# Reshaping an Antibody Against a Helical, Acid-Dotted Surface

The target is the C-terminal domain of FliG from Nostocales, part of the switch that sets the direction of a flagellar motor. The binder is an antibody Fv with one heavy and one light variable domain. Every structure and every outcome below is computed, inferred from a predicted complex and not measured in an assay.

Target: MVDSELLIGLSLDELGALAESALSPKNQKALDDLLIKNSANLLSNEETETLDTILAQVDQINIIKTRARYTLNIFQNKQQIA

Starting antibody, heavy then light: VH: EVQLQQSGPELVKPGASVKMSCKASGYTFTTYAMHWVKQKPGQGLEWIGYIYPQLNLIKYNEKFKGKATLTSDKSSSTAYMELSSLTSEDSAVYYCARRPPVFYWGQGTLVTVSA VL: DIVMTQSPATLSVTPGDRVSLSCRASQSIGNYLHWYRQKSHESPRLLIKYASELESGIPSRFSGSGSGSDFTLSINSVEPEDVGVYYCQNFKRTPLTFGSGTKLEIK

Predicted complex (target, then binder):
Amino acid sequence: MVDSELLIGLSLDELGALAESALSPKNQKALDDLLIKNSANLLSNEETETLDTILAQVDQINIIKTRARYTLNIFQNKQQIA
Amino acid sequence: EVQLQQSGPELVKPGASVKMSCKASGYTFTTYAMHWVKQKPGQGLEWIGYIYPQLNLIKYNEKFKGKATLTSDKSSSTAYMELSSLTSEDSAVYYCARRPPVFYWGQGTLVTVSA
Amino acid sequence: DIVMTQSPATLSVTPGDRVSLSCRASQSIGNYLHWYRQKSHESPRLLIKYASELESGIPSRFSGSGSGSDFTLSINSVEPEDVGVYYCQNFKRTPLTFGSGTKLEIK
Repeated sequence: MVDSELLIGLSLDELGALAESALSPKNQKALDDLLIKNSANLLSNEETETLDTILAQVDQINIIKTRARYTLNIFQNKQQIA
Repeated sequence: EVQLQQSGPELVKPGASVKMSCKASGYTFTTYAMHWVKQKPGQGLEWIGYIYPQLNLIKYNEKFKGKATLTSDKSSSTAYMELSSLTSEDSAVYYCARRPPVFYWGQGTLVTVSA
Repeated sequence: DIVMTQSPATLSVTPGDRVSLSCRASQSIGNYLHWYRQKSHESPRLLIKYASELESGIPSRFSGSGSGSDFTLSINSVEPEDVGVYYCQNFKRTPLTFGSGTKLEIK
């Protein structure tokens, strides 16, 4: 079975960079502001859609980070064995 | 491997409350949202809401506001859902599911509301 | 809310048949659609993600097509193990919504 969680074709340096990926400063600020409004039950419908959009980006970044860390762990173990 | 282990079946009386659990393993619990889904016997699926522990964010389907309360315990990697003021309409299997990219489902918790 | 409409409600087939299940969204959802199969007394199982991507471990007889508001799940040669209820799911935006399901039966 092919391990579909591996990020094939990237160097250890690039995998390291991906493992430290973050939301852009602009979107992080927008997220922080929306989370405060959400906790106060003050979101408009438009702001709720914006929050959903930003959360989709957070989700994609978290997937990439998890796969990069997983791939690094596999490559580092393989490199030590070889 | 992602695994979601849900608490056992509940037989409860109308008007009572029930709190069920979903224990996660095989991933970093706080990094992903935990969703809850209702399925009445022989019927389709309804999304209840999610809790996103990393963000201290809870979102409900409007239909379930006031009925369901979502919480989590980060130290035990466990999500909880409490259903209040139970009626026969609440008799269902309740699933937890981790997303993204797709739902990874628990085995379900059967709740039966009976006089 | 995005309403997901599935047809037919029930589909009775003979093993080896080619079948197509329809799912329509009330608004465009791009390719933000998943397909699941639920067997009796089991949790739903993902088959197709993002309208057309086959999930790892799912047999190649399953395929998905469509985008926007009209989607199709196809099984090119039905096997007895394919009995169950098939659901499509909107994941474009909350509230996340499911179709009412198509029950696949063997004659």

Residues are numbered sequentially along each chain. The site poses a mixed problem. Greasy target side chains such as Leu35, Leu55 and Ile63 sit on helices among acids, Asp52 and Asp59, and polar residues, Asn62 and Thr66. A binder must cover the grease while giving the acids and amides polar or positive partners.

In the starting model, heavy Tyr52 rests on target Leu55 and hydrogen-bonds Asp59. Heavy Leu57 lies against Leu35, Asn38 and Leu55, while heavy Pro100 and Pro101 cover Ile63. Light Thr94 hydrogen-bonds Asp52. This design is the first incumbent, the one each mutant must beat.

## 1. Heavy Y52W with light Y32F and R93K

This mutant combines one heavy swap in CDR-H2, Y52W, with two light swaps, Y32F in CDR-L1 and R93K in CDR-L3. Computed binding goes up, and the mutant becomes the incumbent. Heavy Trp52 gives up the tyrosine's hydrogen bond to target Asp59 but spreads over Leu55, Val58 and Asp59. Light Lys93 forms a salt bridge with Glu49, which Arg93 only grazed. Light residue 32 has no lasting target contact either way. Tryptophan's larger aromatic surface probably suits this greasy patch, though the three swaps can't be separated.

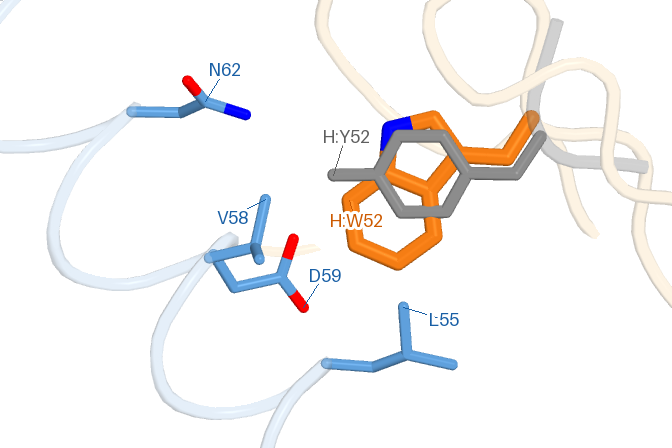
Heavy Y52W near target Leu55, Val58, Asp59 and Asn62, with the old side chain gray, the new one orange and target residues blue. These views use one predicted model apiece and draw its polar contacts as dashes; some don't hold up in repeat predictions, and the text doesn't count them.

## 2. Heavy L55I

The single swap L55I sits in CDR-H2, where heavy Leu55 lightly touches target Leu31, Leu35 and Leu55. Computed binding goes down, so the incumbent stays. Isoleucine keeps the light touch on Leu35 and Leu55 but loses Leu31. Heavy Tyr32 also loses its hydrogen bond to the backbone of Asn62. The two side chains are equally greasy, so the difference may lie in shape: isoleucine branches closer to the backbone.

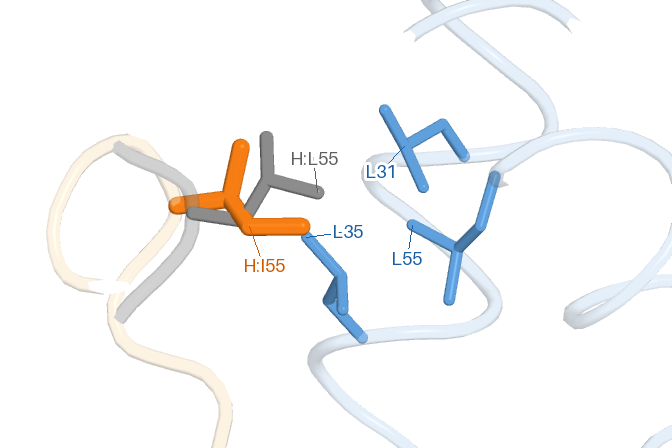
Heavy L55I beside target Leu31, Leu35 and Leu55.

## 3. Heavy Y104F

Y104F removes a hydroxyl from a tyrosine at the end of CDR-H3. Computed binding is essentially unchanged, and the incumbent is kept. Heavy Tyr104 only brushes target Glu5, and Phe104 loses even that. A contact this faint probably contributes little, so its loss costs little in the model.

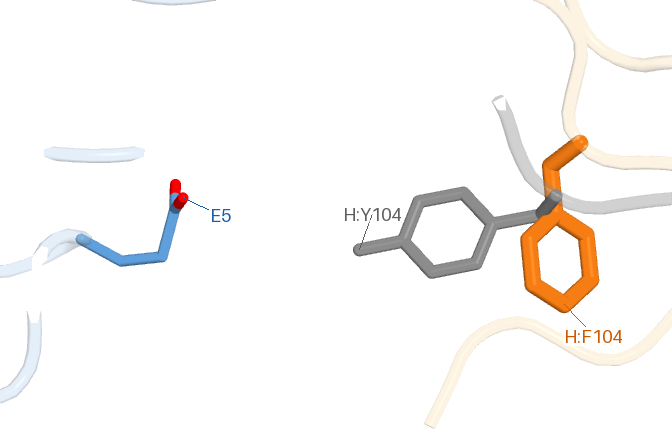
Heavy Y104F, with target Glu5 drawn.

## 4. Heavy T31V, L55S and P101I

Three heavy swaps arrive together: T31V in CDR-H1, L55S in CDR-H2 and P101I in CDR-H3. Computed binding goes down by a large margin, and the incumbent remains. The model can no longer place the antibody with confidence, so there are no new contacts to interpret. In the incumbent, Thr31 lies against target Asn62 and hydrogen-bonds it through its own backbone, Leu55 touches three leucines, and Pro101 covers Ile63. Serine offers those leucines less grease, a plausible handicap, but the collapse can't be assigned to any one swap.

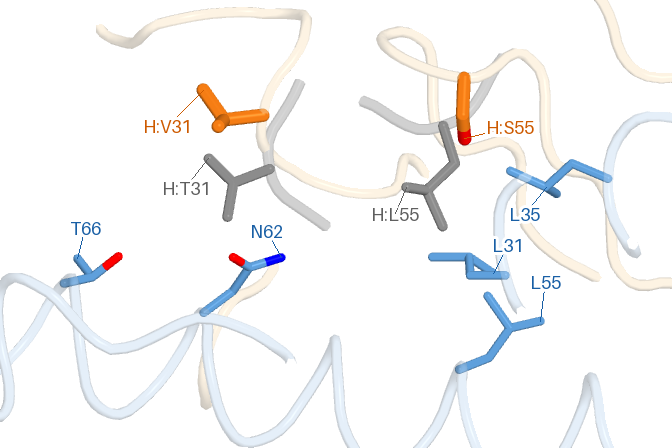
Heavy T31V and L55S, with target Leu31, Leu35, Leu55, Asn62 and Thr66.

## 5. Heavy K59P

K59P replaces a lysine in CDR-H2 whose positive charge forms a salt bridge with target Asp52. Computed binding goes down sharply, and this mutant is dropped. No trustworthy docking emerges from the model. Proline can't supply the lost charge, and its rigid ring also restricts the backbone; either could contribute.

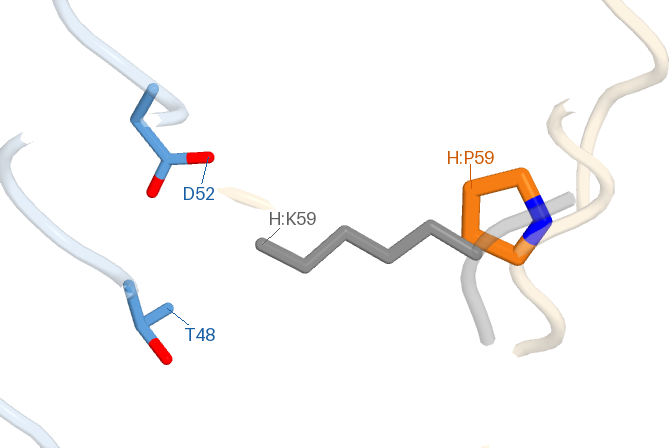
Heavy K59P, with target Thr48 and Asp52.

## 6. Heavy L57F and I58Y

Two neighbors in CDR-H2 both become aromatic: L57F and I58Y. Computed binding goes down a long way, so the incumbent holds its place. Heavy Leu57 rests against target Leu35 and Leu55, while Ile58 makes slight contact with Asn38. With both swaps, the predicted placement becomes unreliable. The added bulk may be hard to fit, but this pair doesn't show which residue matters more.

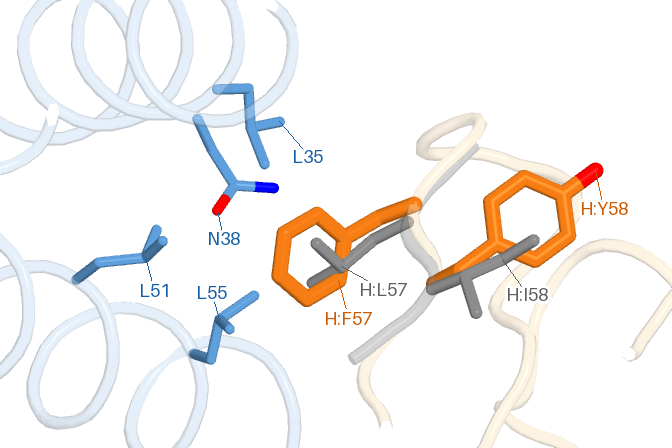
Heavy L57F and I58Y near target Leu35, Asn38, Leu51 and Leu55.

## 7. Heavy I58Y and P100L

Here I58Y is paired with P100L in CDR-H3. Computed binding goes down, though less drastically than in the previous mutant, and the incumbent is retained. Tyr58 keeps the same slight contact with target Asn38. Pro100, however, lies against Asp59 and Ile63, and Leu100 holds neither. The salt bridge from heavy Lys59 to Asp52 disappears too. Greasiness alone evidently doesn't keep residue 100 on Ile63; leucine's different shape may be the obstacle.

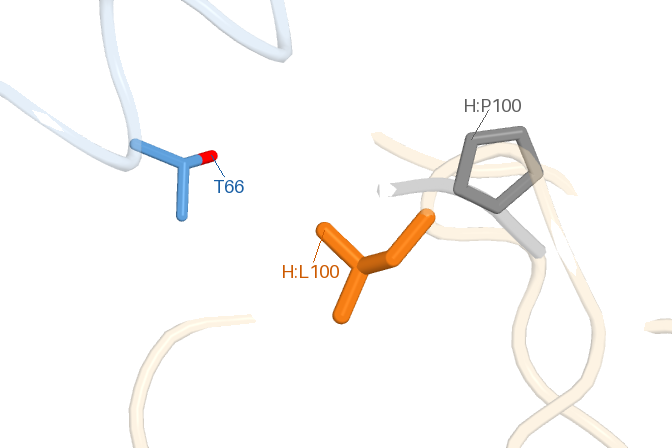
Heavy P100L, with the old binder laid onto the new pose and target Thr66 drawn.

## 8. Heavy Y32E and light T94R

This mutant changes both chains: heavy Y32E in CDR-H1 and light T94R in CDR-L3. Computed binding goes far down, and neither swap is carried forward. Heavy Tyr32 lies against target Asn62 and hydrogen-bonds both that residue's backbone and Thr66. Light Thr94 hydrogen-bonds Asp52 through its backbone and its side chain. The model settles on no dependable arrangement for the mutant. Glutamate lacks tyrosine's aromatic ring and adds negative charge to an acid-rich area, a likely drawback, but the light swap may share the blame.

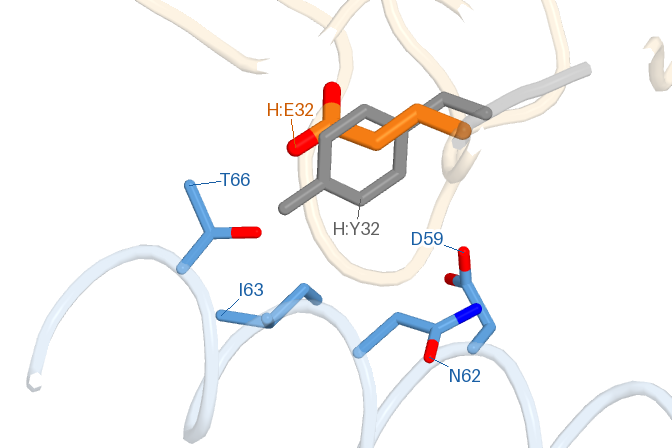
Heavy Y32E, with target Asp59, Asn62, Ile63 and Thr66.

## 9. Heavy R99E

R99E reverses a charge at the start of CDR-H3, where heavy Arg99 forms a salt bridge with target Asp59. Computed binding goes down severely, and the incumbent stands. The confident placement is lost. Because this swap is alone, the effect belongs to it, and the likely reason is simple: glutamate and aspartate are both negative and repel each other.

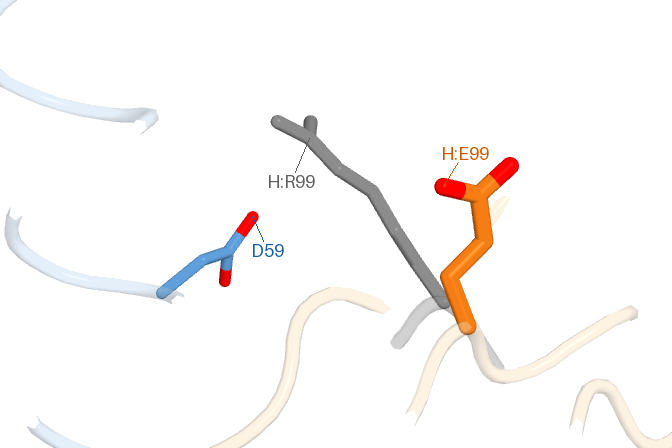
Heavy R99E laid onto the earlier design's pose, with target Asp59.

## 10. Heavy T31Y and P100F

Two heavy swaps add aromatic bulk, T31Y in CDR-H1 and P100F in CDR-H3. Computed binding goes down by a wide margin, leaving the incumbent in place. Thr31 has its backbone hydrogen bond and close contact at target Asn62; Pro100 covers Asp59 and Ile63. The mutant yields no reliable docking. Both original residues are compact, so crowding is a reasonable suspicion, though the swaps aren't tested separately.

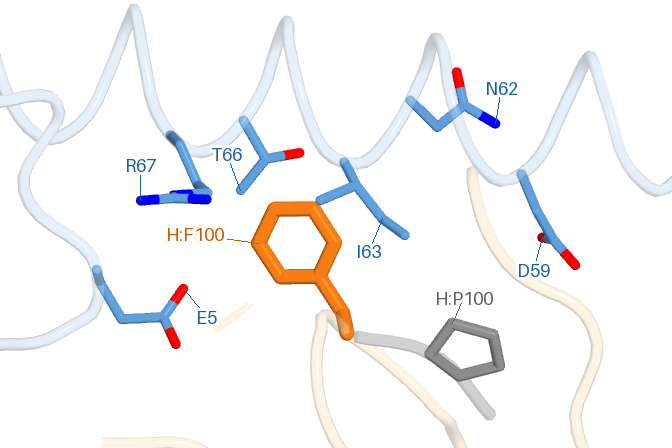
Heavy P100F laid onto the earlier design's pose, with target Glu5, Asp59, Asn62, Ile63, Thr66 and Arg67.

## 11. Heavy Q54S, L55K and L57F

Three CDR-H2 swaps come as a set: Q54S, L55K and L57F. Computed binding goes down heavily, and the incumbent is unchanged. Heavy Gln54 hydrogen-bonds target Asn62, Leu55 touches Leu31, Leu35 and Leu55, and Leu57 lies on Leu35 and Leu55. None of this can be traced in the mutant, whose placement is uncertain. A charged lysine facing three leucines is a poor match in polarity, but the other swaps may matter as well.

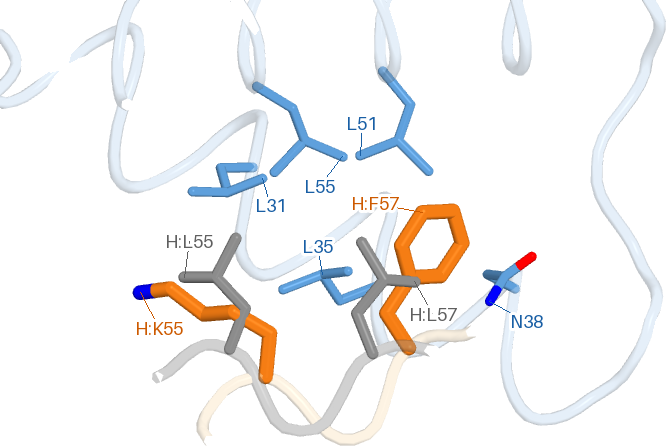
Heavy L55K and L57F near target Leu31, Leu35, Asn38, Leu51 and Leu55.

## 12. Heavy P100A and V102A

Both swaps trim CDR-H3 side chains to alanine: P100A and V102A. Computed binding goes up, and this mutant becomes the incumbent. Ala100 touches target Ile63 only lightly, where Pro100 covered Ile63 and Asp59; residue 102 has no lasting contact before or after. Elsewhere, heavy Ile58 gains a backbone hydrogen bond to Asn38 and Arg99 settles against Asp59, while Trp52 leaves Asp59 and Lys59 loses its salt bridge with Asp52. Smaller side chains may let the loop settle better, but the mixed contacts don't fully explain the gain.

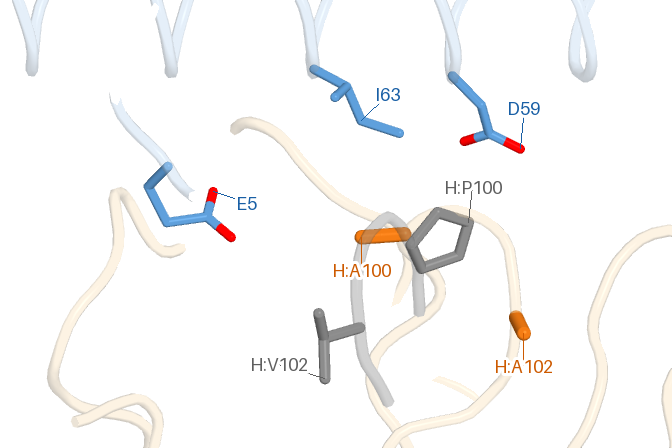
Heavy P100A and V102A, with target Glu5, Asp59 and Ile63.

## 13. Heavy P101G

P101G removes the ring of a CDR-H3 proline that lies against target Asp59 and Ile63. Computed binding goes up by a large margin, and the mutant becomes the incumbent. Gly101 hydrogen-bonds Asp59 through its backbone. Heavy Trp52 again rests on Asp59, and Ala100 now sits firmly on Ile63, although Ile58 loses its backbone bond to Asn38. Glycine is small and flexible, and unlike proline it has a backbone N–H, which probably helps the loop approach the acid.

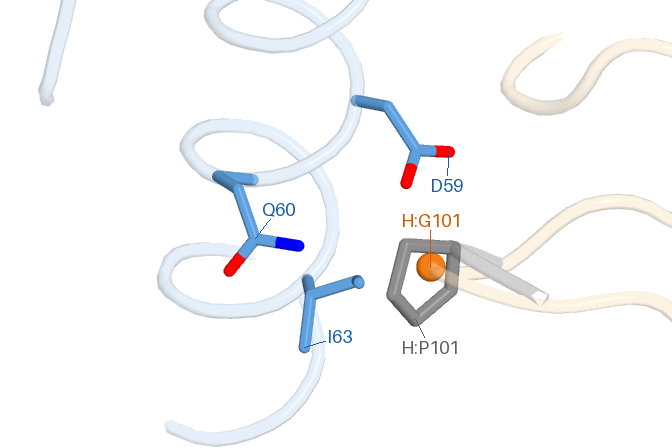
Heavy P101G, with target Asp59, Gln60 and Ile63.

## 14. Heavy L55I and L57F with light S56A

Heavy L55I and L57F in CDR-H2 join light S56A in CDR-L2. Computed binding goes down, so the incumbent is kept. The antibody moves on the target. Phe57 reaches Asn38, Leu43, Thr48, Leu51 and Leu55, and Ile55 lies on Leu35 and Leu55 with a backbone hydrogen bond to Asn38. Heavy Tyr50 bonds Asp52, and Lys59 pairs with Glu49 while touching Asp52. In exchange, Tyr32 and Gln54 lose their hydrogen bonds to Asn62, and Ala100 leaves Ile63. Light residue 56 grazes Ser4 either way. The larger phenylalanine may drive the move, with new contacts that don't repay the old ones in the model.

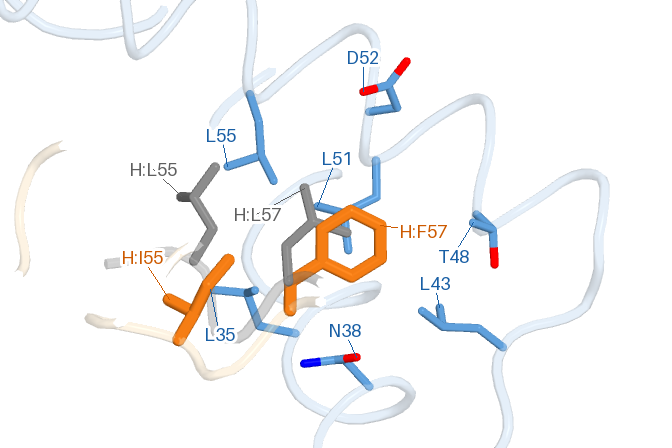
Heavy L55I and L57F, with the old binder laid onto the new pose and target Leu35, Asn38, Leu43, Thr48, Leu51, Asp52 and Leu55.

## 15. Heavy A100K and G101K with light K93R

Two lysines enter CDR-H3, A100K and G101K, alongside light K93R. Computed binding goes down very strongly, and the incumbent survives. Ala100 lies on target Ile63, Gly101 bonds Asp59 through its backbone, and light Lys93 rests on Glu49. The mutant has no placement the model trusts. Light K93R preserves positive charge, so the long, charged lysines beside greasy Ile63 are the likelier problem, though the set doesn't prove it.

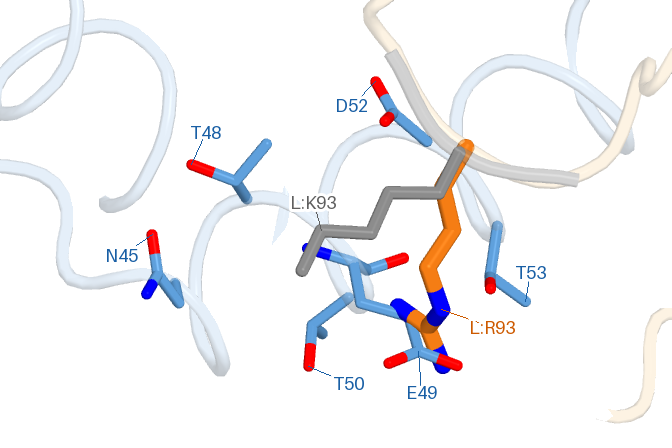
Light K93R laid onto the earlier design's pose, with target Asn45, Thr48, Glu49, Thr50, Asp52 and Thr53.

## 16. Heavy L55Y and I58T

This mutant pairs L55Y with I58T, both in CDR-H2. Computed binding goes down, and the incumbent is retained. Tyr55 makes broader contact than leucine, covering target Leu31, Leu35 and Val58, while Thr58 keeps only a slight touch on Asn38. Heavy Gln54 loses its hydrogen bond to Asn62. That lost polar contact may offset the added aromatic surface, but the pair leaves the cause open.

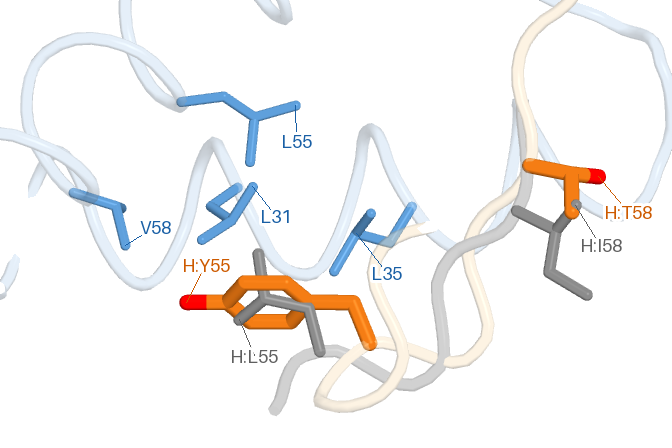
Heavy L55Y and I58T, with target Leu31, Leu35, Leu55 and Val58.

## The design that leads

The best design is the mutant from section 13. It carries heavy Y52W, P100A, P101G and V102A with light Y32F and R93K, and its computed binding is far above that of the starting antibody.

Final antibody, heavy then light: VH: EVQLQQSGPELVKPGASVKMSCKASGYTFTTYAMHWVKQKPGQGLEWIGYIWPQLNLIKYNEKFKGKATLTSDKSSSTAYMELSSLTSEDSAVYYCARRAGAFYWGQGTLVTVSA VL: DIVMTQSPATLSVTPGDRVSLSCRASQSIGNFLHWYRQKSHESPRLLIKYASELESGIPSRFSGSGSGSDFTLSINSVEPEDVGVYYCQNFKKTPLTFGSGTKLEIK

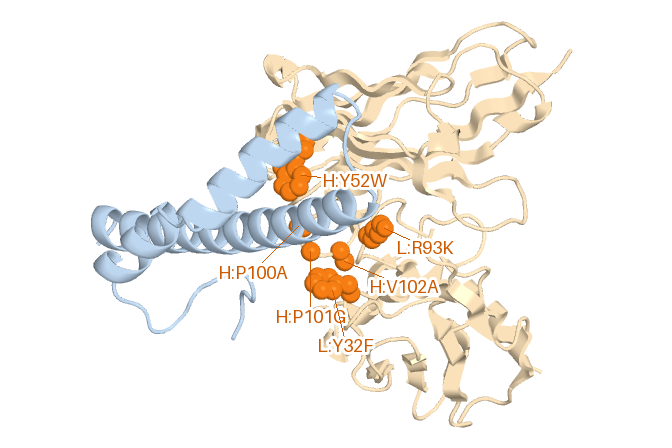
The whole final complex, with the target pale blue, the binder pale orange and the side chains changed from the start shown as orange spheres.

## What this target wants from a binder

The predictions favor grease on grease, with polar and positive groups placed among the acids. In CDR-H2, heavy Trp52 covers target Leu55, Val58 and Asp59, and Leu57 covers Leu35 and Leu55. Leucine at heavy 55 is also favored: isoleucine alone lowers computed binding, and the mutants carrying serine, lysine or tyrosine there also fall, though always with other swaps. Phenylalanine at 57 fares poorly in every combination tried.

Around target Asn62, the model favors keeping heavy Thr31, Tyr32 and Gln54, although their replacements were never tested alone. For the acids, positive heavy Arg99 suits Asp59, and its reversal to glutamate is clearly unfavorable. Heavy Lys59 pairs with Asp52, and proline there is strongly disfavored; yet one improved mutant lost that salt bridge, so the charge pair isn't the whole story. Light Thr94 also bonds Asp52, while light Lys93 lies by Glu49.

The tip of CDR-H3 favors small residues. Glycine at heavy 101 has the clearest support, since it was tested alone. Alanine at 100 appears in the improved designs, whereas leucine, phenylalanine and lysine appear only in mutants that fall, always with companions. The advice is to avoid bulk at this tip, negative charge facing Asp59, and any swap that gains surface by giving up the hydrogen bonds at Asn62.